The target is an ADF-H domain-containing protein from Schistosoma: MDSGIRCQQSCIEAFEALKIHKHQRYLLFRICNKKEIEFLAGGDRKKNYDDLKNELIKAAMEGDGRYAVYDYETEGQAATLIFILWVPSSLDPKVKLLYAASKEAFKAKLDGVKHEVQINDVDEIDEQEIYRKVHKLS

The starting binder is a nanobody (VHH): EVQLVESGGGLVQPGGSLRLSCAASDYISSFNYMGWYRQAPGKGREFVAAIRSDGNTIYADSVKGRFTISRDNSKNTVYLQMNSLRAEDTAVYYCAALRGRGSVSIYWGQGTQVTVSS

Structure prediction before any mutation:
Amino acid sequence: MDSGIRCQQSCIEAFEALKIHKHQRYLLFRICNKKEIEFLAGGDRKKNYDDLKNELIKAAMEGDGRYAVYDYETEGQAATLIFILWVPSSLDPKVKLLYAASKEAFKAKLDGVKHEVQINDVDEIDEQEIYRKVHKLS
Amino acid sequence: EVQLVESGGGLVQPGGSLRLSCAASDYISSFNYMGWYRQAPGKGREFVAAIRSDGNTIYADSVKGRFTISRDNSKNTVYLQMNSLRAEDTAVYYCAALRGRGSVSIYWGQGTQVTVSS
Repeated sequence: MDSGIRCQQSCIEAFEALKIHKHQRYLLFRICNKKEIEFLAGGDRKKNYDDLKNELIKAAMEGDGRYAVYDYETEGQAATLIFILWVPSSLDPKVKLLYAASKEAFKAKLDGVKHEVQINDVDEIDEQEIYRKVHKLS
Repeated sequence: EVQLVESGGGLVQPGGSLRLSCAASDYISSFNYMGWYRQAPGKGREFVAAIRSDGNTIYADSVKGRFTISRDNSKNTVYLQMNSLRAEDTAVYYCAALRGRGSVSIYWGQGTQVTVSS
């Protein structure tokens, strides 16, 4: 599926800053003008997954999805970058499709992402549910 | 059908206080997220404050320290106490709620006008 979507330079800059400099705990991106992915905001290192959850819920309230990158830390393991596709079930089907169709092209610009999860409901924005999805390979 | 009905809006002087109420037609404990958005003329709707089912509260930076969200389960109502009001707080205030159980359902009230003017 080809969305024709473009990634703004700010997205690449934000991702590299998180990956290399570790200034942010998470990044939020959205699709704007149906043609561009933009960097919306980041959470500093004091933020946690519950803070990200609040941002995802706010996106749903606005009738939108998100791409997110979360620097996930597991006890006894090195931190790992999680790509999150947030497409709440309440979205207009055209919006859901746009996020789904643009995902692979966007991820290709984010070198070093280890895991991807898709989340469609609020109860899936539980850190334990993310843990289970990330580790279900075993 | 869930309905949210706002009340308590009005005209108030700068520095004044106002309390908004949102009465729900369903138990407010059934919502994962309930709160307030506002929309000034010519602007998009913006987040103001919310309370989660676990009691955790969230505020926009522009209202922290001035606004307080709370709830009263016995009255099935969520409140927004607005203190130290400023002209930039002038907007239509909307109650909003979200419930997720296998799917996400979102509910909006009709809005109540708040005008801060001398």

The site combines a helical stretch of the target, from D50 to E62, with loops around P88–S90 and N120–D121 and the neighboring W86 and V122. Residues are numbered sequentially along each chain, not by an antibody scheme. All structures and effects on binding described here come from computation rather than experiment.

The first mutant is L98F/I106Y, in CDR3, where L98 rests against target M61 and V122, and I106 against A60 and M61. Swap in this pair and the binder ends up much weaker by prediction. No reliable pose emerges, perhaps because the aromatic rings crowd the surface around M61.

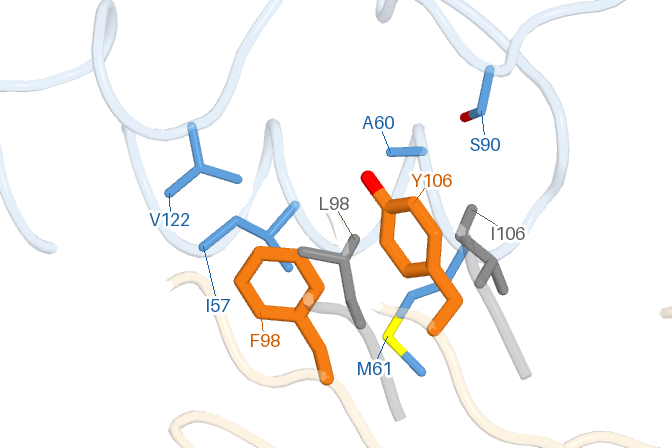
L98F/I106Y near target A60, M61 and V122, with old side chains gray, new ones orange and target residues blue. These views use one predicted model apiece and draw its polar contacts as dashes; the text counts only contacts that most of the models share.

Introduced alone, L98F replaces the leucine lying on target M61 and V122, and gives a predicted affinity that is severely compromised. The pose is again uncertain. Phenylalanine here is thus enough to do the damage, probably through its bulk and rigidity.

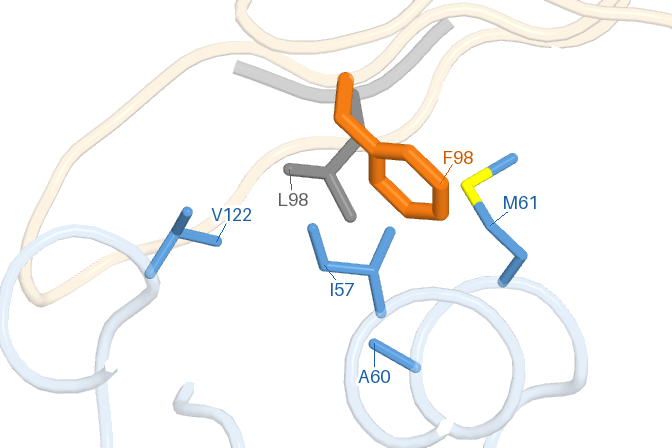
L98F, laid onto the earlier design's pose, near target I57, A60, M61 and V122.

L98I/G100K changes the same leucine and a CDR3 glycine that grazes target D121. The modelled effect on binding is strongly detrimental, with no dependable pose. Either isoleucine's branching near the backbone or the long lysine could be responsible.

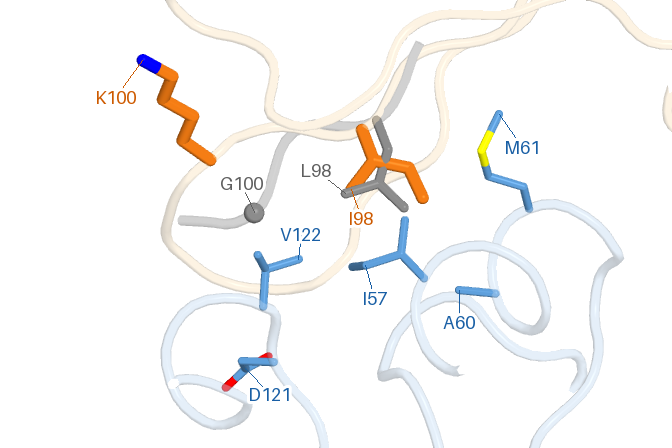
L98I/G100K near target A60, M61, D121 and V122.

V104S/I106L alters the CDR3 valine that lies against target P88, S90 and D121 and hydrogen-bonds to S89 through its backbone, along with the isoleucine on A60 and M61. Binding drops sharply, per the model, which cannot place the mutant with confidence. Lost nonpolar surface at 104 or a poor fit at 106 may explain this.

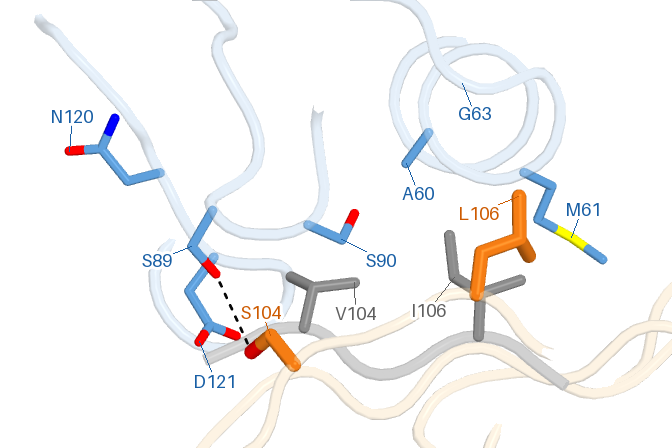
V104S/I106L near target A60, M61, S89, S90 and D121.

In CDR2, R52N removes an arginine that forms a salt bridge with target D50 and a hydrogen bond with N54, while lying near the like-charged K53. The binder ends up far weaker in prediction and has no settled pose. Short, neutral asparagine cannot replace the salt bridge, which probably outweighs any repulsion from K53.

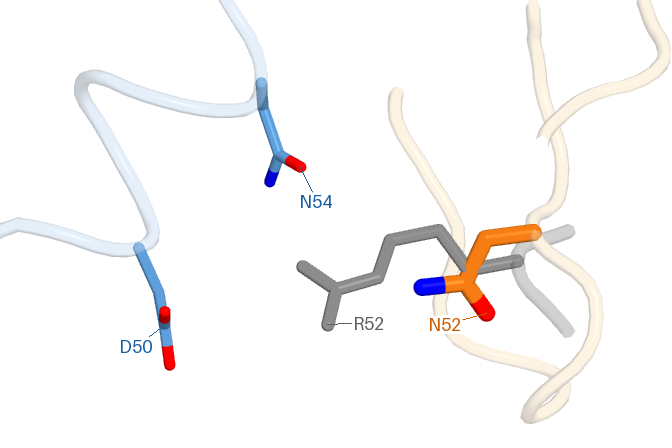
R52N near target D50 and N54.

Y33V/I106V trims the CDR1 tyrosine on target I57 and M61 and the CDR3 isoleucine on A60 and M61. Predicted affinity is improved, and this mutant becomes the current lead. Binder V33 keeps I57 and V106 keeps M61. In the framework, W108 leaves M61, but Y37 now touches and hydrogen-bonds to target E62, while L98 of CDR3 reaches A60. The smaller side chains may let the helix sit closer, though their contributions cannot be separated.

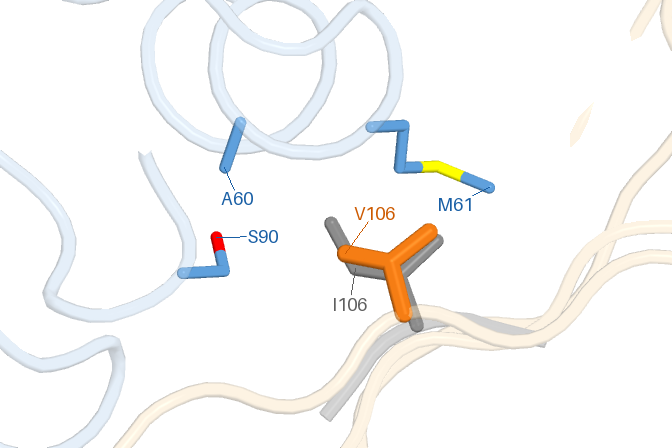
I106V near target A60, M61 and S90.

G100S adds a side chain where the glycine only brushes target D121 and D123. The computed effect on binding is favorable, and the mutation is carried forward. The serine hydrogen-bonds to D121 and to the backbone of V122, and also rests against V122. A small hydroxyl group appears well matched to this acidic loop.

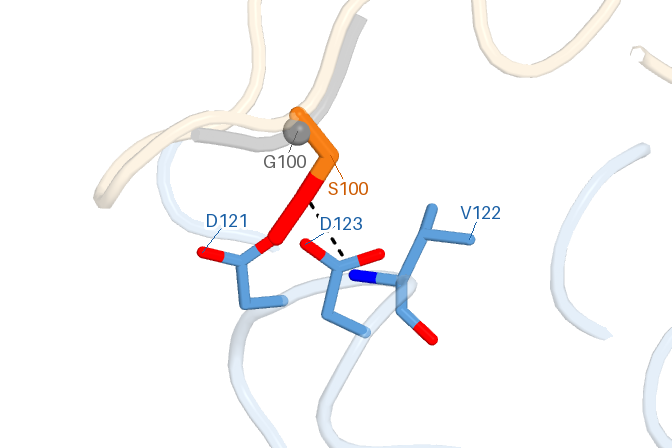
G100S near target D121, V122 and D123.

T57I/S100A changes a CDR2 threonine with no persistent target contact and the serine bonded to target D121 and V122. Modelled binding drops steeply. A100 still touches V122 but loses the hydrogen bonds, and the binder's new isoleucine finds no steady partner. The missing hydroxyl at 100 is the likelier cause, although an indirect effect of T57I remains possible.

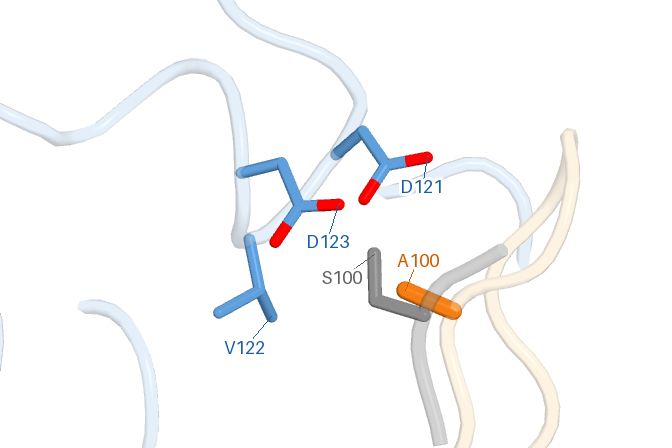
S100A near target D121, V122 and D123.

N32Y/N56G/S103G/V104I spans all three CDRs. In the current lead, N32 hydrogen-bonds to target D123, N56 skims D50, S103 skims S89 and D121, and V104 contacts S89, S90 and D121. Swap in the set and the result is a stronger predicted binder, which takes over as the current lead. Y32 lies across target I57 and V122, and I104 adds W86 and P88 while keeping the backbone bond to S89. The glycines make little or no contact, and S100 lets go of V122. Added nonpolar packing plausibly drives the gain, but no single mutation can be credited.

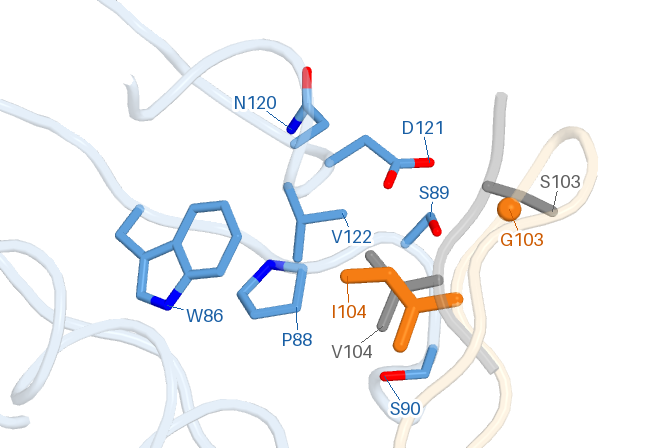
V104I and S103G near target W86, P88, S89, S90 and D121.

L98F/I104V replaces the leucine now on target A60 and M61 and the isoleucine reaching W86 and P88. Computed affinity is badly compromised. The binder shifts, with F98 trading M61 for V122 and V104 losing steady contact, and a new salt bridge from binder R101 to target D123 does not compensate. Since earlier leads accommodate V104, the phenylalanine is the main suspect.

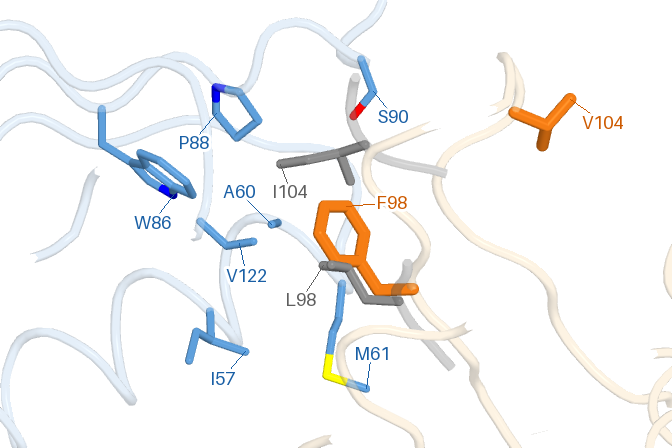
L98F/I104V near target A60, M61, W86, P88 and V122.

Y32F removes the hydroxyl from the ring lying on target I57 and V122. The predicted effect on binding is neutral, so the current lead retains tyrosine. F32 makes the same contacts, and binder V33 picks up target M61. The ring, rather than its hydroxyl, seems to be what this patch uses.

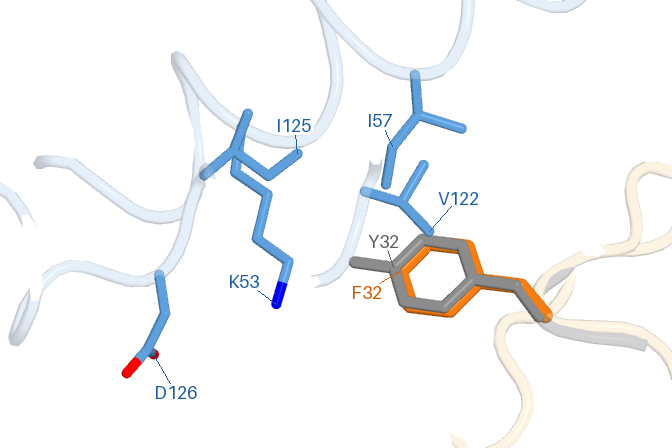
Y32F near target K53, I57, V122 and I125.

R52Q/I58L changes the arginine paired with target D50, which by now also touches I57, and the CDR2 isoleucine on target N54. Binding falls markedly in the model. Q52 keeps the hydrogen bond to N54 but not the salt bridge, and binder S100 loses its bond to D121. Gains elsewhere, including binder L58 against target K58, do not make up the difference. As with R52N, the lost charge is the probable cause.

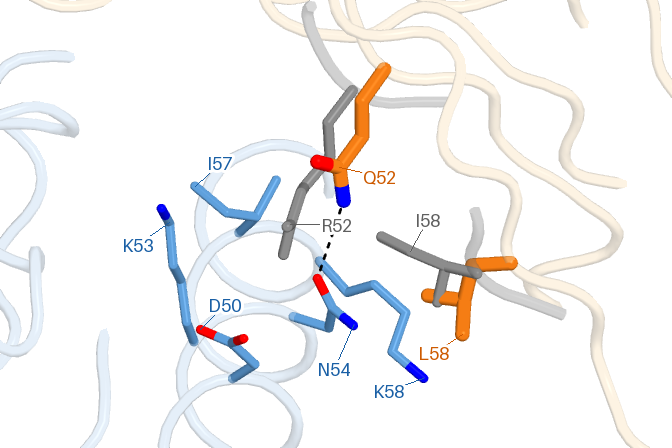
R52Q/I58L near target D50, K53, N54, I57 and K58.

I58F puts a ring in place of the isoleucine on target N54. The mutant is expected to bind much like the current lead and is not kept. Binder F58 touches both N54 and target K58, suggesting that there is room here but little to gain from filling it.

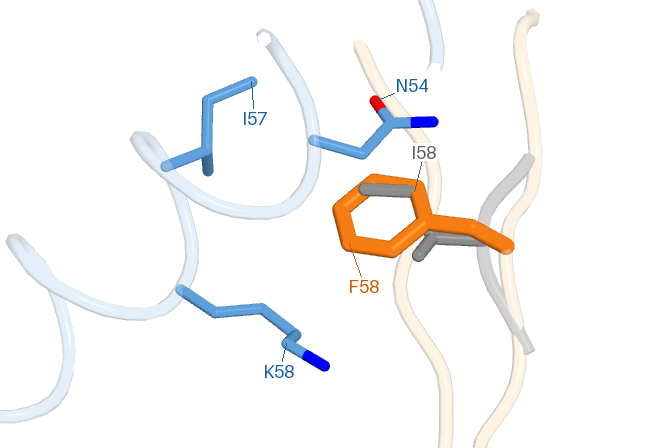
I58F near target N54, I57 and K58.

Introduced in place of the leucine on target A60 and M61, L98R gives a predicted affinity that is greatly reduced. No convincing pose is found. A long, charged side chain is presumably hard to bury against these nonpolar residues.

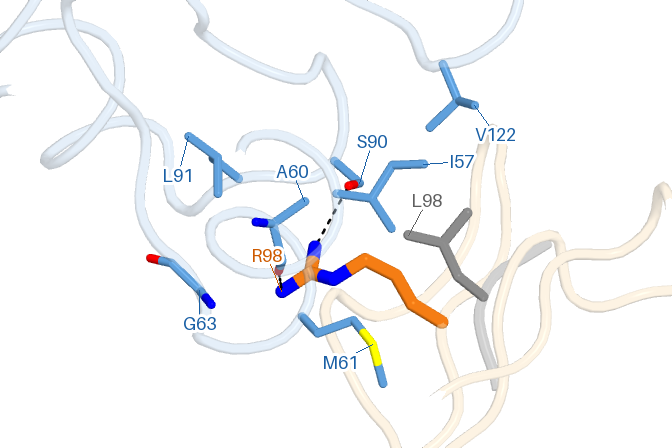
L98R near target I57, A60, M61 and V122.

A96I/V106L enlarges a CDR3 alanine at the edge of target M61 and the valine resting on it. The modelled effect is highly detrimental. I96 gains M61, but L106 leaves it and only grazes S90, while binder R52 loses target I57 and S100 loses its bond to D121. Extra bulk around M61 may push the rest of the interface out of alignment.

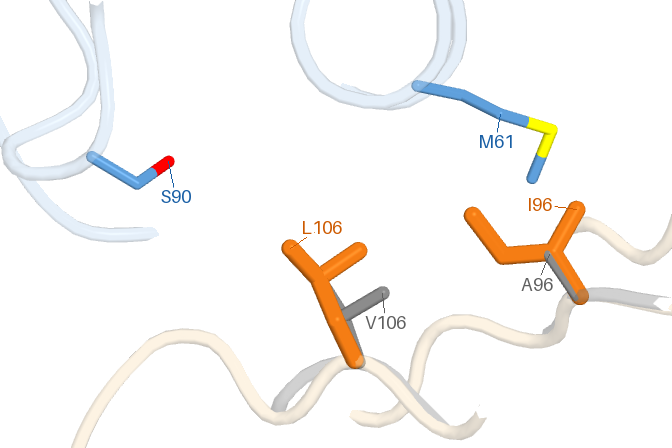
A96I/V106L near target M61 and S90, with the old binder laid onto the new pose.

Y32I/R52N/T57I/S100Y replaces the ring on target I57 and V122, the arginine paired with D50, the noncontacting threonine and the serine bonded to D121. Predicted binding drops heavily, and no pose can be trusted. R52N, damaging by itself in the starting binder, may suffice to explain this, so little is learned about the other mutations.

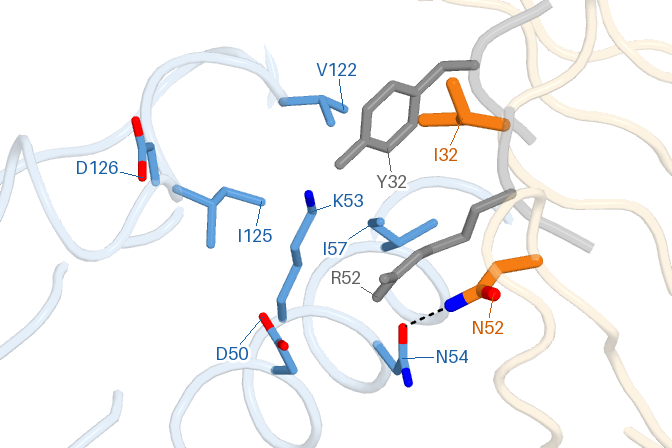
Y32I and R52N near target D50, N54, I57 and V122.

Y32L/D54S/S100G/I104S changes the same ring and serine, a CDR2 aspartate that skims target K53, and the isoleucine against W86 and P88. The binder ends up considerably weaker by computation. Its pose shifts: L32 holds only target V122, S54 and G100 have no lasting contact, and S104 merely brushes S89 and S90. The combined loss of packing and hydrogen bonding is the likely reason.

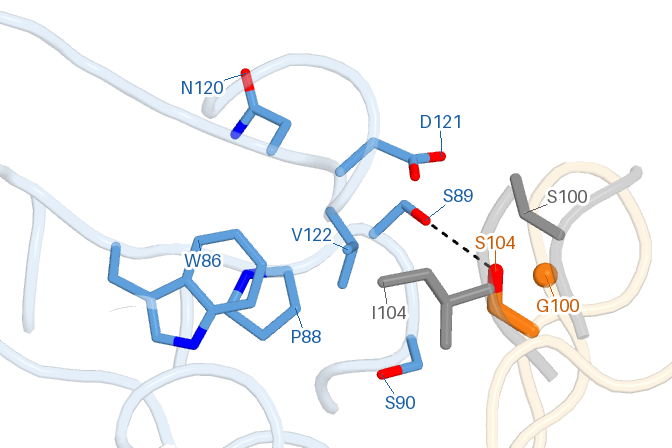
I104S and S100G near target W86, P88, S89, S90 and D121.

The best design overall carries N32Y/Y33V/N56G/G100S/S103G/V104I/I106V. It has a confidently modelled interface and is predicted to bind far better than the starting nanobody: EVQLVESGGGLVQPGGSLRLSCAASDYISSFYVMGWYRQAPGKGREFVAAIRSDGGTIYADSVKGRFTISRDNSKNTVYLQMNSLRAEDTAVYYCAALRSRGGISVYWGQGTQVTVSS

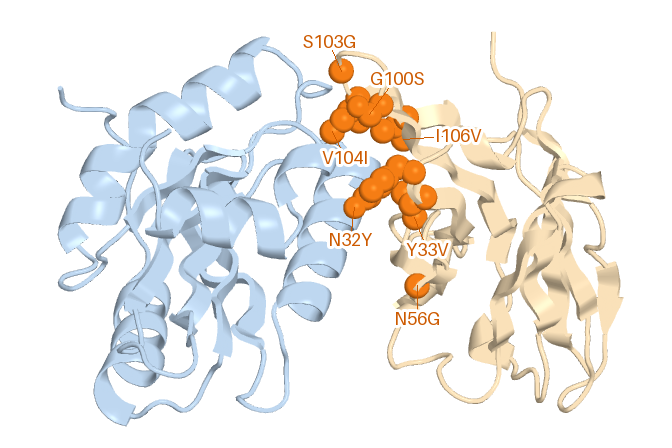
The final complex, with the target pale blue, the binder pale orange and side chains that differ from the start as orange spheres.

The predictions favor a binder that covers the target's nonpolar I57, A60, M61 and V122 with closely fitted side chains. Leucine is preferred at binder position 98, and either tyrosine or phenylalanine serves at 32. Valines at 33 and 106, and isoleucine at 104 reaching target W86 and P88, are also favored, though each was introduced alongside other mutations. Around this core, the favored polar contacts are binder R52 with target D50 and N54, and the small hydroxyl of S100 with D121. From the framework, Y37 meets target M61 and E62, and F47 meets K58. Binder position 58 accepts isoleucine or phenylalanine.

The models argue against an aromatic or charged residue at 98 and against losing the positive charge at 52. Less directly, they discourage added bulk at 96 and 106, removal of the hydroxyl at 100, and a small polar residue at 104.